Nanobody swaps against a baculovirus cap methyltransferase

An arginine stood out on the target, its side chain and backbone met by a cluster of nanobody residues. It lay in a helical stretch of the cap-specific mRNA (nucleoside-2'-O-)-methyltransferase of Autographa californica nuclear polyhedrosis virus, and the binder was a 118-residue nanobody (VHH). Every structure and outcome here reflects how a predictive model saw the interface, and none was measured at the bench.

Target sequence: MLQQKLNKLKDGLNTFSSKSVVCARSKLFDKRPTRRPRCWRKLSEIDKKFHVCRHVDTFLDLCGGPGEFANYTMSLNPLCKAYGVTLTNNSVCVYKPTVRKRKNFTTITGPDKSGDVFDKNVVFEISIKCGNACDLVLADGSVDVNGRENEQERLNFDLIMCETQLILICLRPGGNCVLKVFDAFEHETIQMLNKFVNHFEKWVLYKPPSSRPANSERYLICFNKLVRPYCNNYVNELEKQFEKYYRIQLKNLNKLINLLKI

Starting nanobody: EVQLVESGGGLVQAGGSLRLSCAASGSLSDGSGMRWYRQAPGKQRELVASIPPTFGTFYVDSVKGRFTISRDNAENTLYLQMNSLKPEDTAVYYCWDRQGPFSPVAYWGQGTQVTVSS

Numbering ran sequentially along each chain, without an antibody scheme. In each round a script made swaps in the template, the best nanobody so far.

Round 1. F to L at position 58 in CDR2 was paired with P to F at position 104 in CDR3, and predicted affinity fell sharply. F58 had rested against the target's F157, M161 and E188, while P104 had met target loop residues V145 and N146 and hydrogen-bonded through its backbone to R148. The variant could not be placed reliably. Lost aromatic surface at 58 or extra bulk at 104 could each have been responsible.

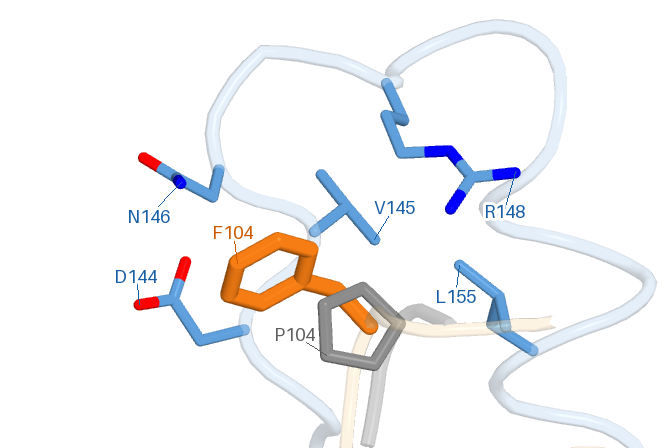
P to F at position 104 near target V145, N146 and R148, with the old side chain gray, the new one orange and target residues blue. Throughout, dashed lines are the polar contacts of just the one model drawn; only those that persist from model to model count as bonds in the text.

Round 2. R to G at position 35 in CDR1 made predicted binding far weaker. R35 had formed a salt bridge with the target's D158, hydrogen-bonded to the backbone of R154 and lain against F157. Glycine has no side chain to do any of this, and no dependable binding arrangement emerged. As the only swap, it marked R35 as a likely anchor.

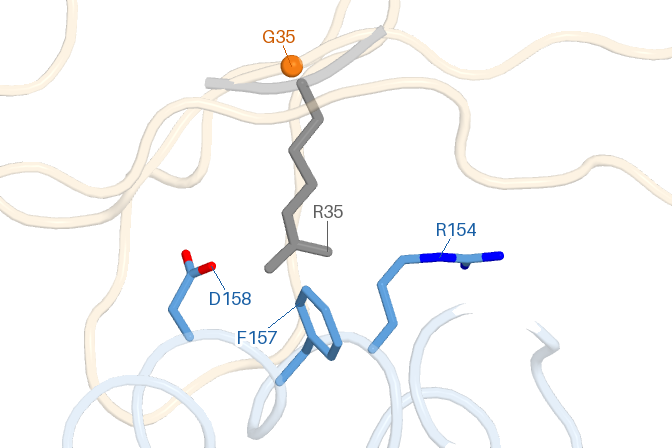
R to G at position 35, with the variant laid onto the earlier pose, beside target R154, F157 and D158.

Round 3. With P to K at position 53, F to M at position 55 and W to L at position 96, predicted affinity dropped steeply. In CDR2, P53 had touched target F118 and D158, and F55 had covered a largely nonpolar patch including V123, L166 and I169. In CDR3, W96 had leaned on the target's R154. All three rings went at once and the modelled placement became uncertain, so the loss could not be assigned to one swap.

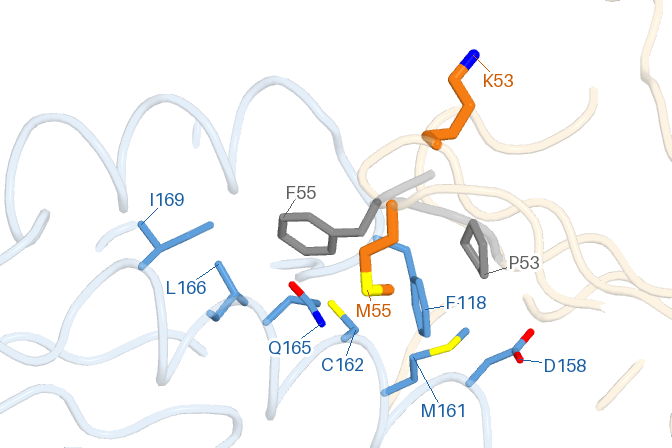
F to M at position 55 and P to K at position 53, with target F118, D158, L166 and I169.

Round 4. G to L at position 56 and F to Y at position 102 gave stronger predicted binding. Position 56 in CDR2 had no consistent target contact before or after. In CDR3, F102 had sat against target L87, F118 and L159. Tyrosine kept the first two and added a hydrogen bond to D116, as suits a hydroxyl-bearing ring where a nonpolar patch borders an acid. That bond was a plausible cause, though it was not tested alone. Both swaps entered the template.

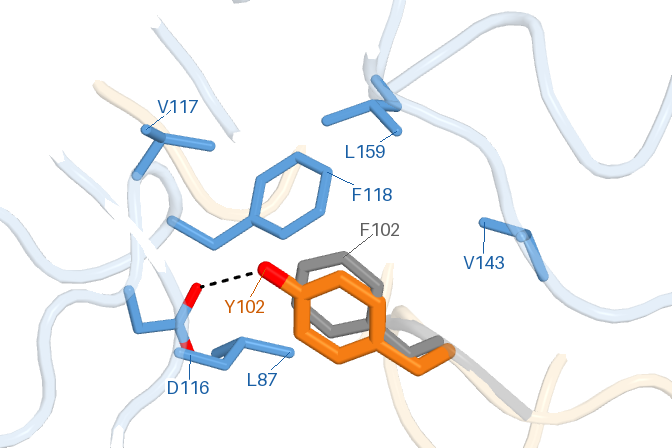
F to Y at position 102 among target L87, D116, F118 and L159.

Round 5. P to V at position 52, R to Q at position 98 and P to I at position 104 left predicted affinity about level. In CDR2, V52 traded the target's M161 for F118 and D158. In CDR3, Q98 kept arginine's hydrogen bond to the backbone of target L155, suggesting that the bond needed no positive charge, and I104 lay against V145, R148 and L155. Elsewhere, binder S50 gained a hydrogen bond to D158 and binder F55 left Q165. The reshuffling brought no net benefit and was not kept.

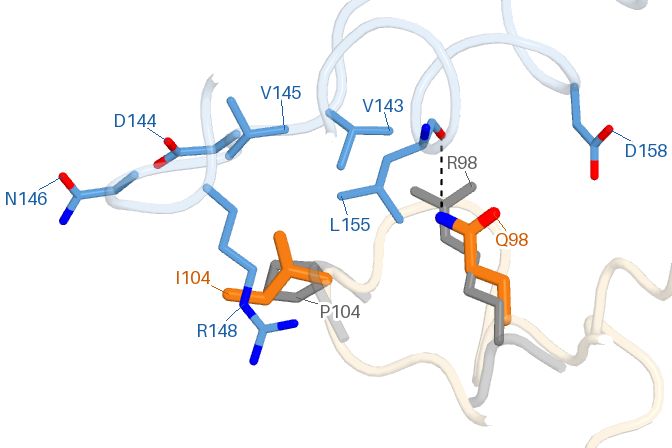
P to I at position 104 and R to Q at position 98, with target V145, R148 and L155.

Round 6. After A to T at position 106 in CDR3, predicted affinity rose. Alanine had made no lasting contact, and threonine only grazed the target's R148 and L155. Its hydroxyl and methyl groups may have suited this mixed polar and nonpolar edge, but such faint contact did not fully explain the gain. T106 was carried forward.

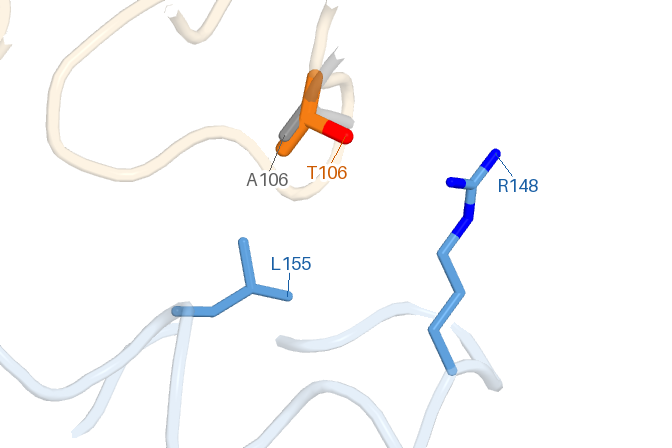
A to T at position 106 beside target R148 and L155.

Round 7. P to V at position 101 and P to I at position 104 left predicted binding essentially unchanged. Valine met the target's F118 as proline had. I104 kept V145, exchanged N146 for R148 and L155, and made a backbone hydrogen bond to R148. Both CDR3 sites seemed to accept a branched aliphatic residue in place of proline, and the template stayed as it was.

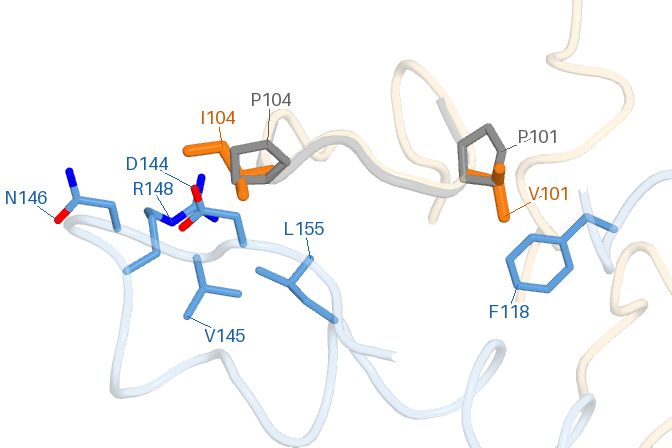
P to I at position 104 and P to V at position 101, with target F118, V145, R148 and L155.

Round 8. The swaps were P to R at position 53, R to L at position 98 and S to P at position 103, and predicted binding was much weaker. R53 formed a salt bridge with the target's D116, while binder Y102 lost its hold on both D116 and F118. L98 could not supply the hydrogen bond to the backbone of target L155, and P103 lost serine's glancing contact with that residue. The new arginine may have competed with Y102 for the same acid, although the missing bond at 98 was another candidate.

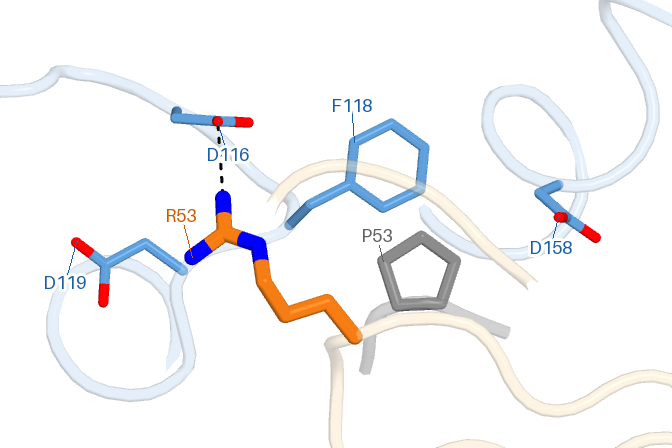
P to R at position 53 near target D116, F118 and D158.

Round 9. R to A at position 98 with T to L at position 106 produced a large fall in predicted affinity. Alanine no longer reached the target's L155, and binder P52 slipped off M161. L106 settled against target E151 and L155, but that did not rescue the design. As in round 8, a large loss accompanied removal of the side-chain donor at 98, which implicated that hydrogen bond without isolating it.

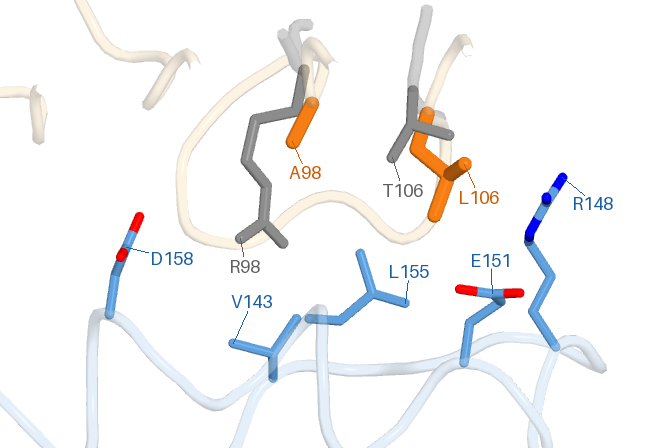
T to L at position 106 and R to A at position 98, with target R148, E151 and L155.

Round 10. S to Y at position 32, G to Y at position 33 and Y to K at position 102 weakened predicted binding greatly. The two small CDR1 residues had skimmed the target's D158, where two large rings may have had no room. Lysine also removed the ring that had covered target L87 and F118. It might in principle have paired with D116, but there was no trustworthy placement in which to check.

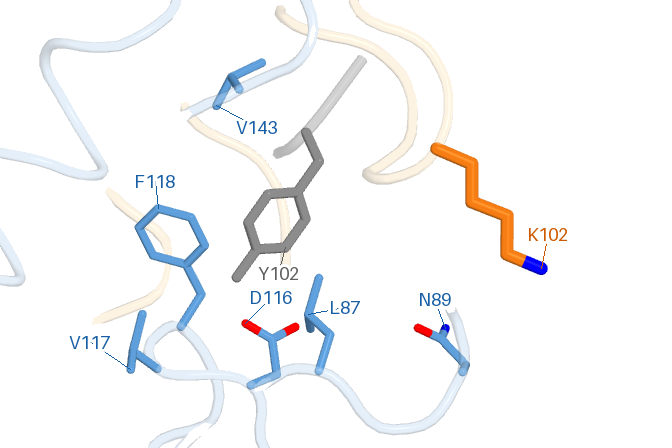
Y to K at position 102, with the variant laid onto the earlier pose, near target L87, D116 and F118.

Round 11. G to S at position 33, R to Q at position 98 and P to I at position 104 raised predicted affinity. Serine's small hydroxyl group added a hydrogen bond to the target's D158. Q98 preserved the bond to the L155 backbone, and I104 fitted against V145, R148 and L155. Binder Y102 also gained L159, while P52 left M161. The swaps at 98 and 104 had appeared in neutral combinations earlier, so S33 was the likeliest contributor, though it was never tried alone. All three joined the template.

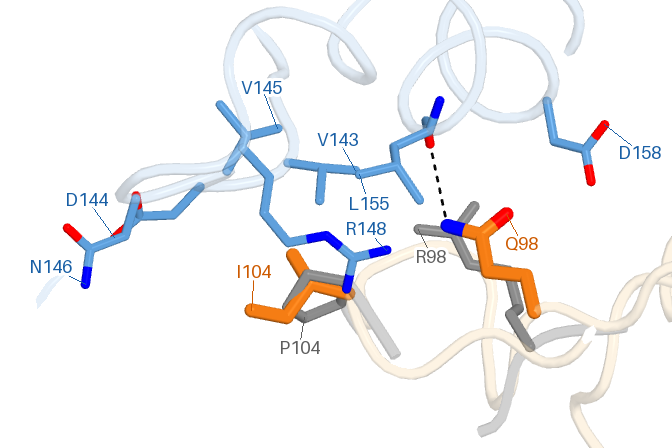
P to I at position 104 and R to Q at position 98, near target V145, R148, L155 and D158.

Round 12. On swapping Y to R at position 59 in CDR2, predicted affinity fell. The backbone of Y59 had hydrogen-bonded to the target's Q191, whereas R59 held no stable contact. Since arginine has the same backbone groups, the tyrosine side chain had probably helped position this segment. An unfavorable approach between binder K64 and target K195 also disappeared, without offsetting the loss.

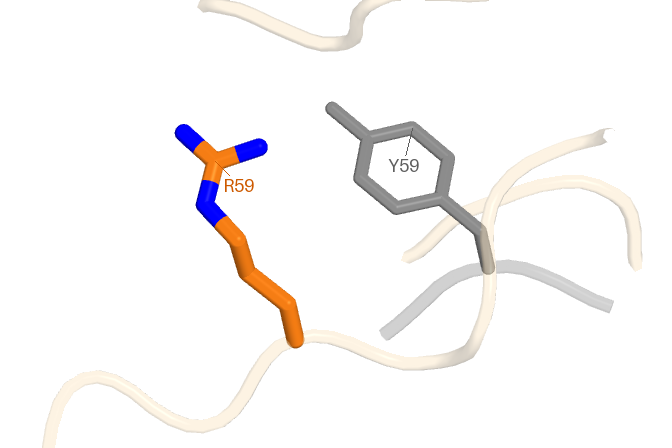
Y to R at position 59, with the old binder laid onto the new pose and no target residue close enough to draw.

Round 13. W to Q at position 96 left predicted binding far weaker. Tryptophan had offered the target's R154 a broad aromatic surface, a good partner for arginine, and glutamine scarcely reached it. Binder R35 also lost its hydrogen bond to the R154 backbone and its contact with F157. W96 therefore appeared both to engage the target and to brace R35.

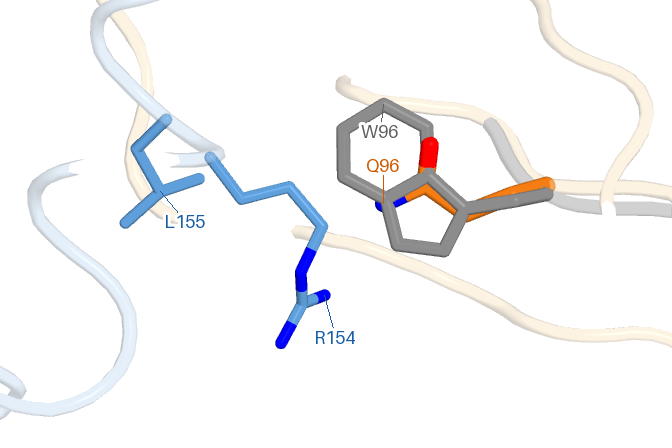
W to Q at position 96 beside target R154 and L155.

Round 14. P to R at position 52, L to T at position 56 and Y to T at position 102 sent predicted affinity sharply down. P52 had sat against the target's D158, L56 had brushed M161 and Q165, and Y102 had spanned L87, D116, F118 and L159. The prediction settled on no convincing complex. Threonine was probably too short to replace the tyrosine, and arginine may have crowded position 52, but these effects could not be separated.

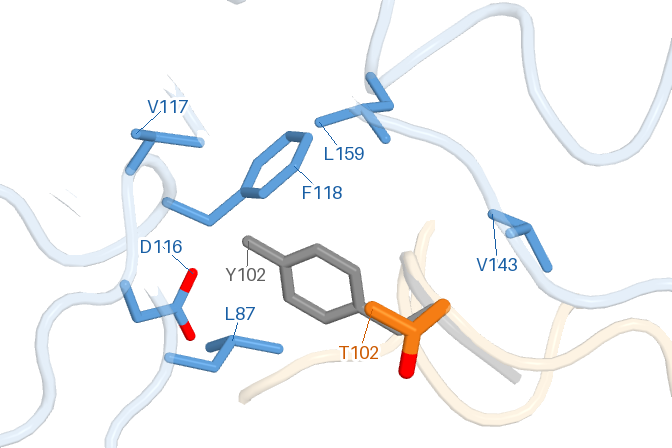
Y to T at position 102, with the variant laid onto the earlier pose, among target L87, D116, F118 and L159.

Round 15. With T to I at position 54, W to Q at position 96 and P to K at position 101, predicted binding was much weaker. In CDR2, I54 extended from the target's F118 to K120 and V123, and in CDR3, K101 formed a salt bridge with D116. However, Q96 did not hold R154, binder R35 lost the same contacts as in round 13, and Q98 lost its bond to L155. The swap at 96 had been damaging alone and probably outweighed the new contacts.

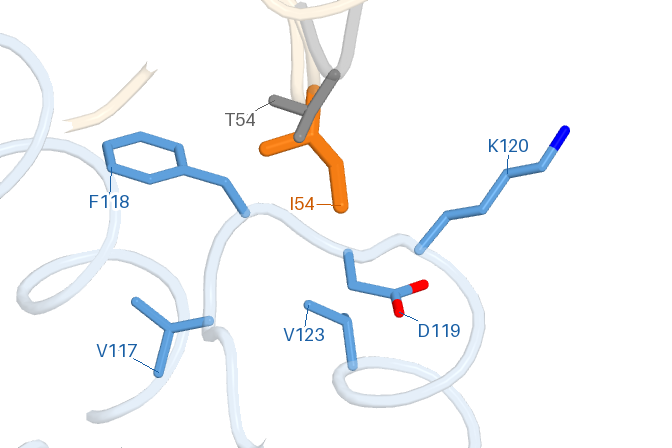
T to I at position 54 near target F118, K120 and V123.

The best design overall was the template from round 11, with a confidently modelled interface and far stronger predicted binding than the start. It carried S33, L56, Q98, Y102, I104 and T106, and in this complex T106 hydrogen-bonded to the target's R148.

Final nanobody: EVQLVESGGGLVQAGGSLRLSCAASGSLSDGSSMRWYRQAPGKQRELVASIPPTFLTFYVDSVKGRFTISRDNAENTLYLQMNSLKPEDTAVYYCWDQQGPYSIVTYWGQGTQVTVSS

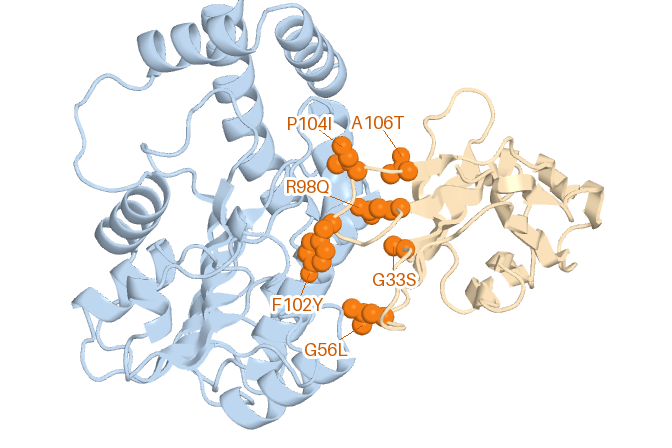
The whole final complex, with the target pale blue, the binder pale orange and side chains that differ from the start as orange spheres.

The predictions favored a binder centered on the target's helical R154, L155, F157 and D158. Arginine at binder position 35 and tryptophan at 96 had the clearest support, from single swaps. Around them, the favored pattern was a small hydroxyl residue at 33 for D158 and a donor such as glutamine or arginine at 98 for the L155 backbone. Toward the target's loops, it was tyrosine at 102 for D116 and F118, compact nonpolar residues at 101 and 104, and threonine at 106 near R148. On the other flank, binder F58 covered F157 and M161, while Y59 and D61 held Q191.

The predictions argued against stripping the side chain at 35, putting glutamine at 96 or putting arginine at 59. Less directly, combined swaps warned against losing the donor at 98 or the rings at 58 and 102, and against bulky residues at 32 and 33. New salt bridges to target D116 did not preserve predicted affinity when established contacts were lost alongside them.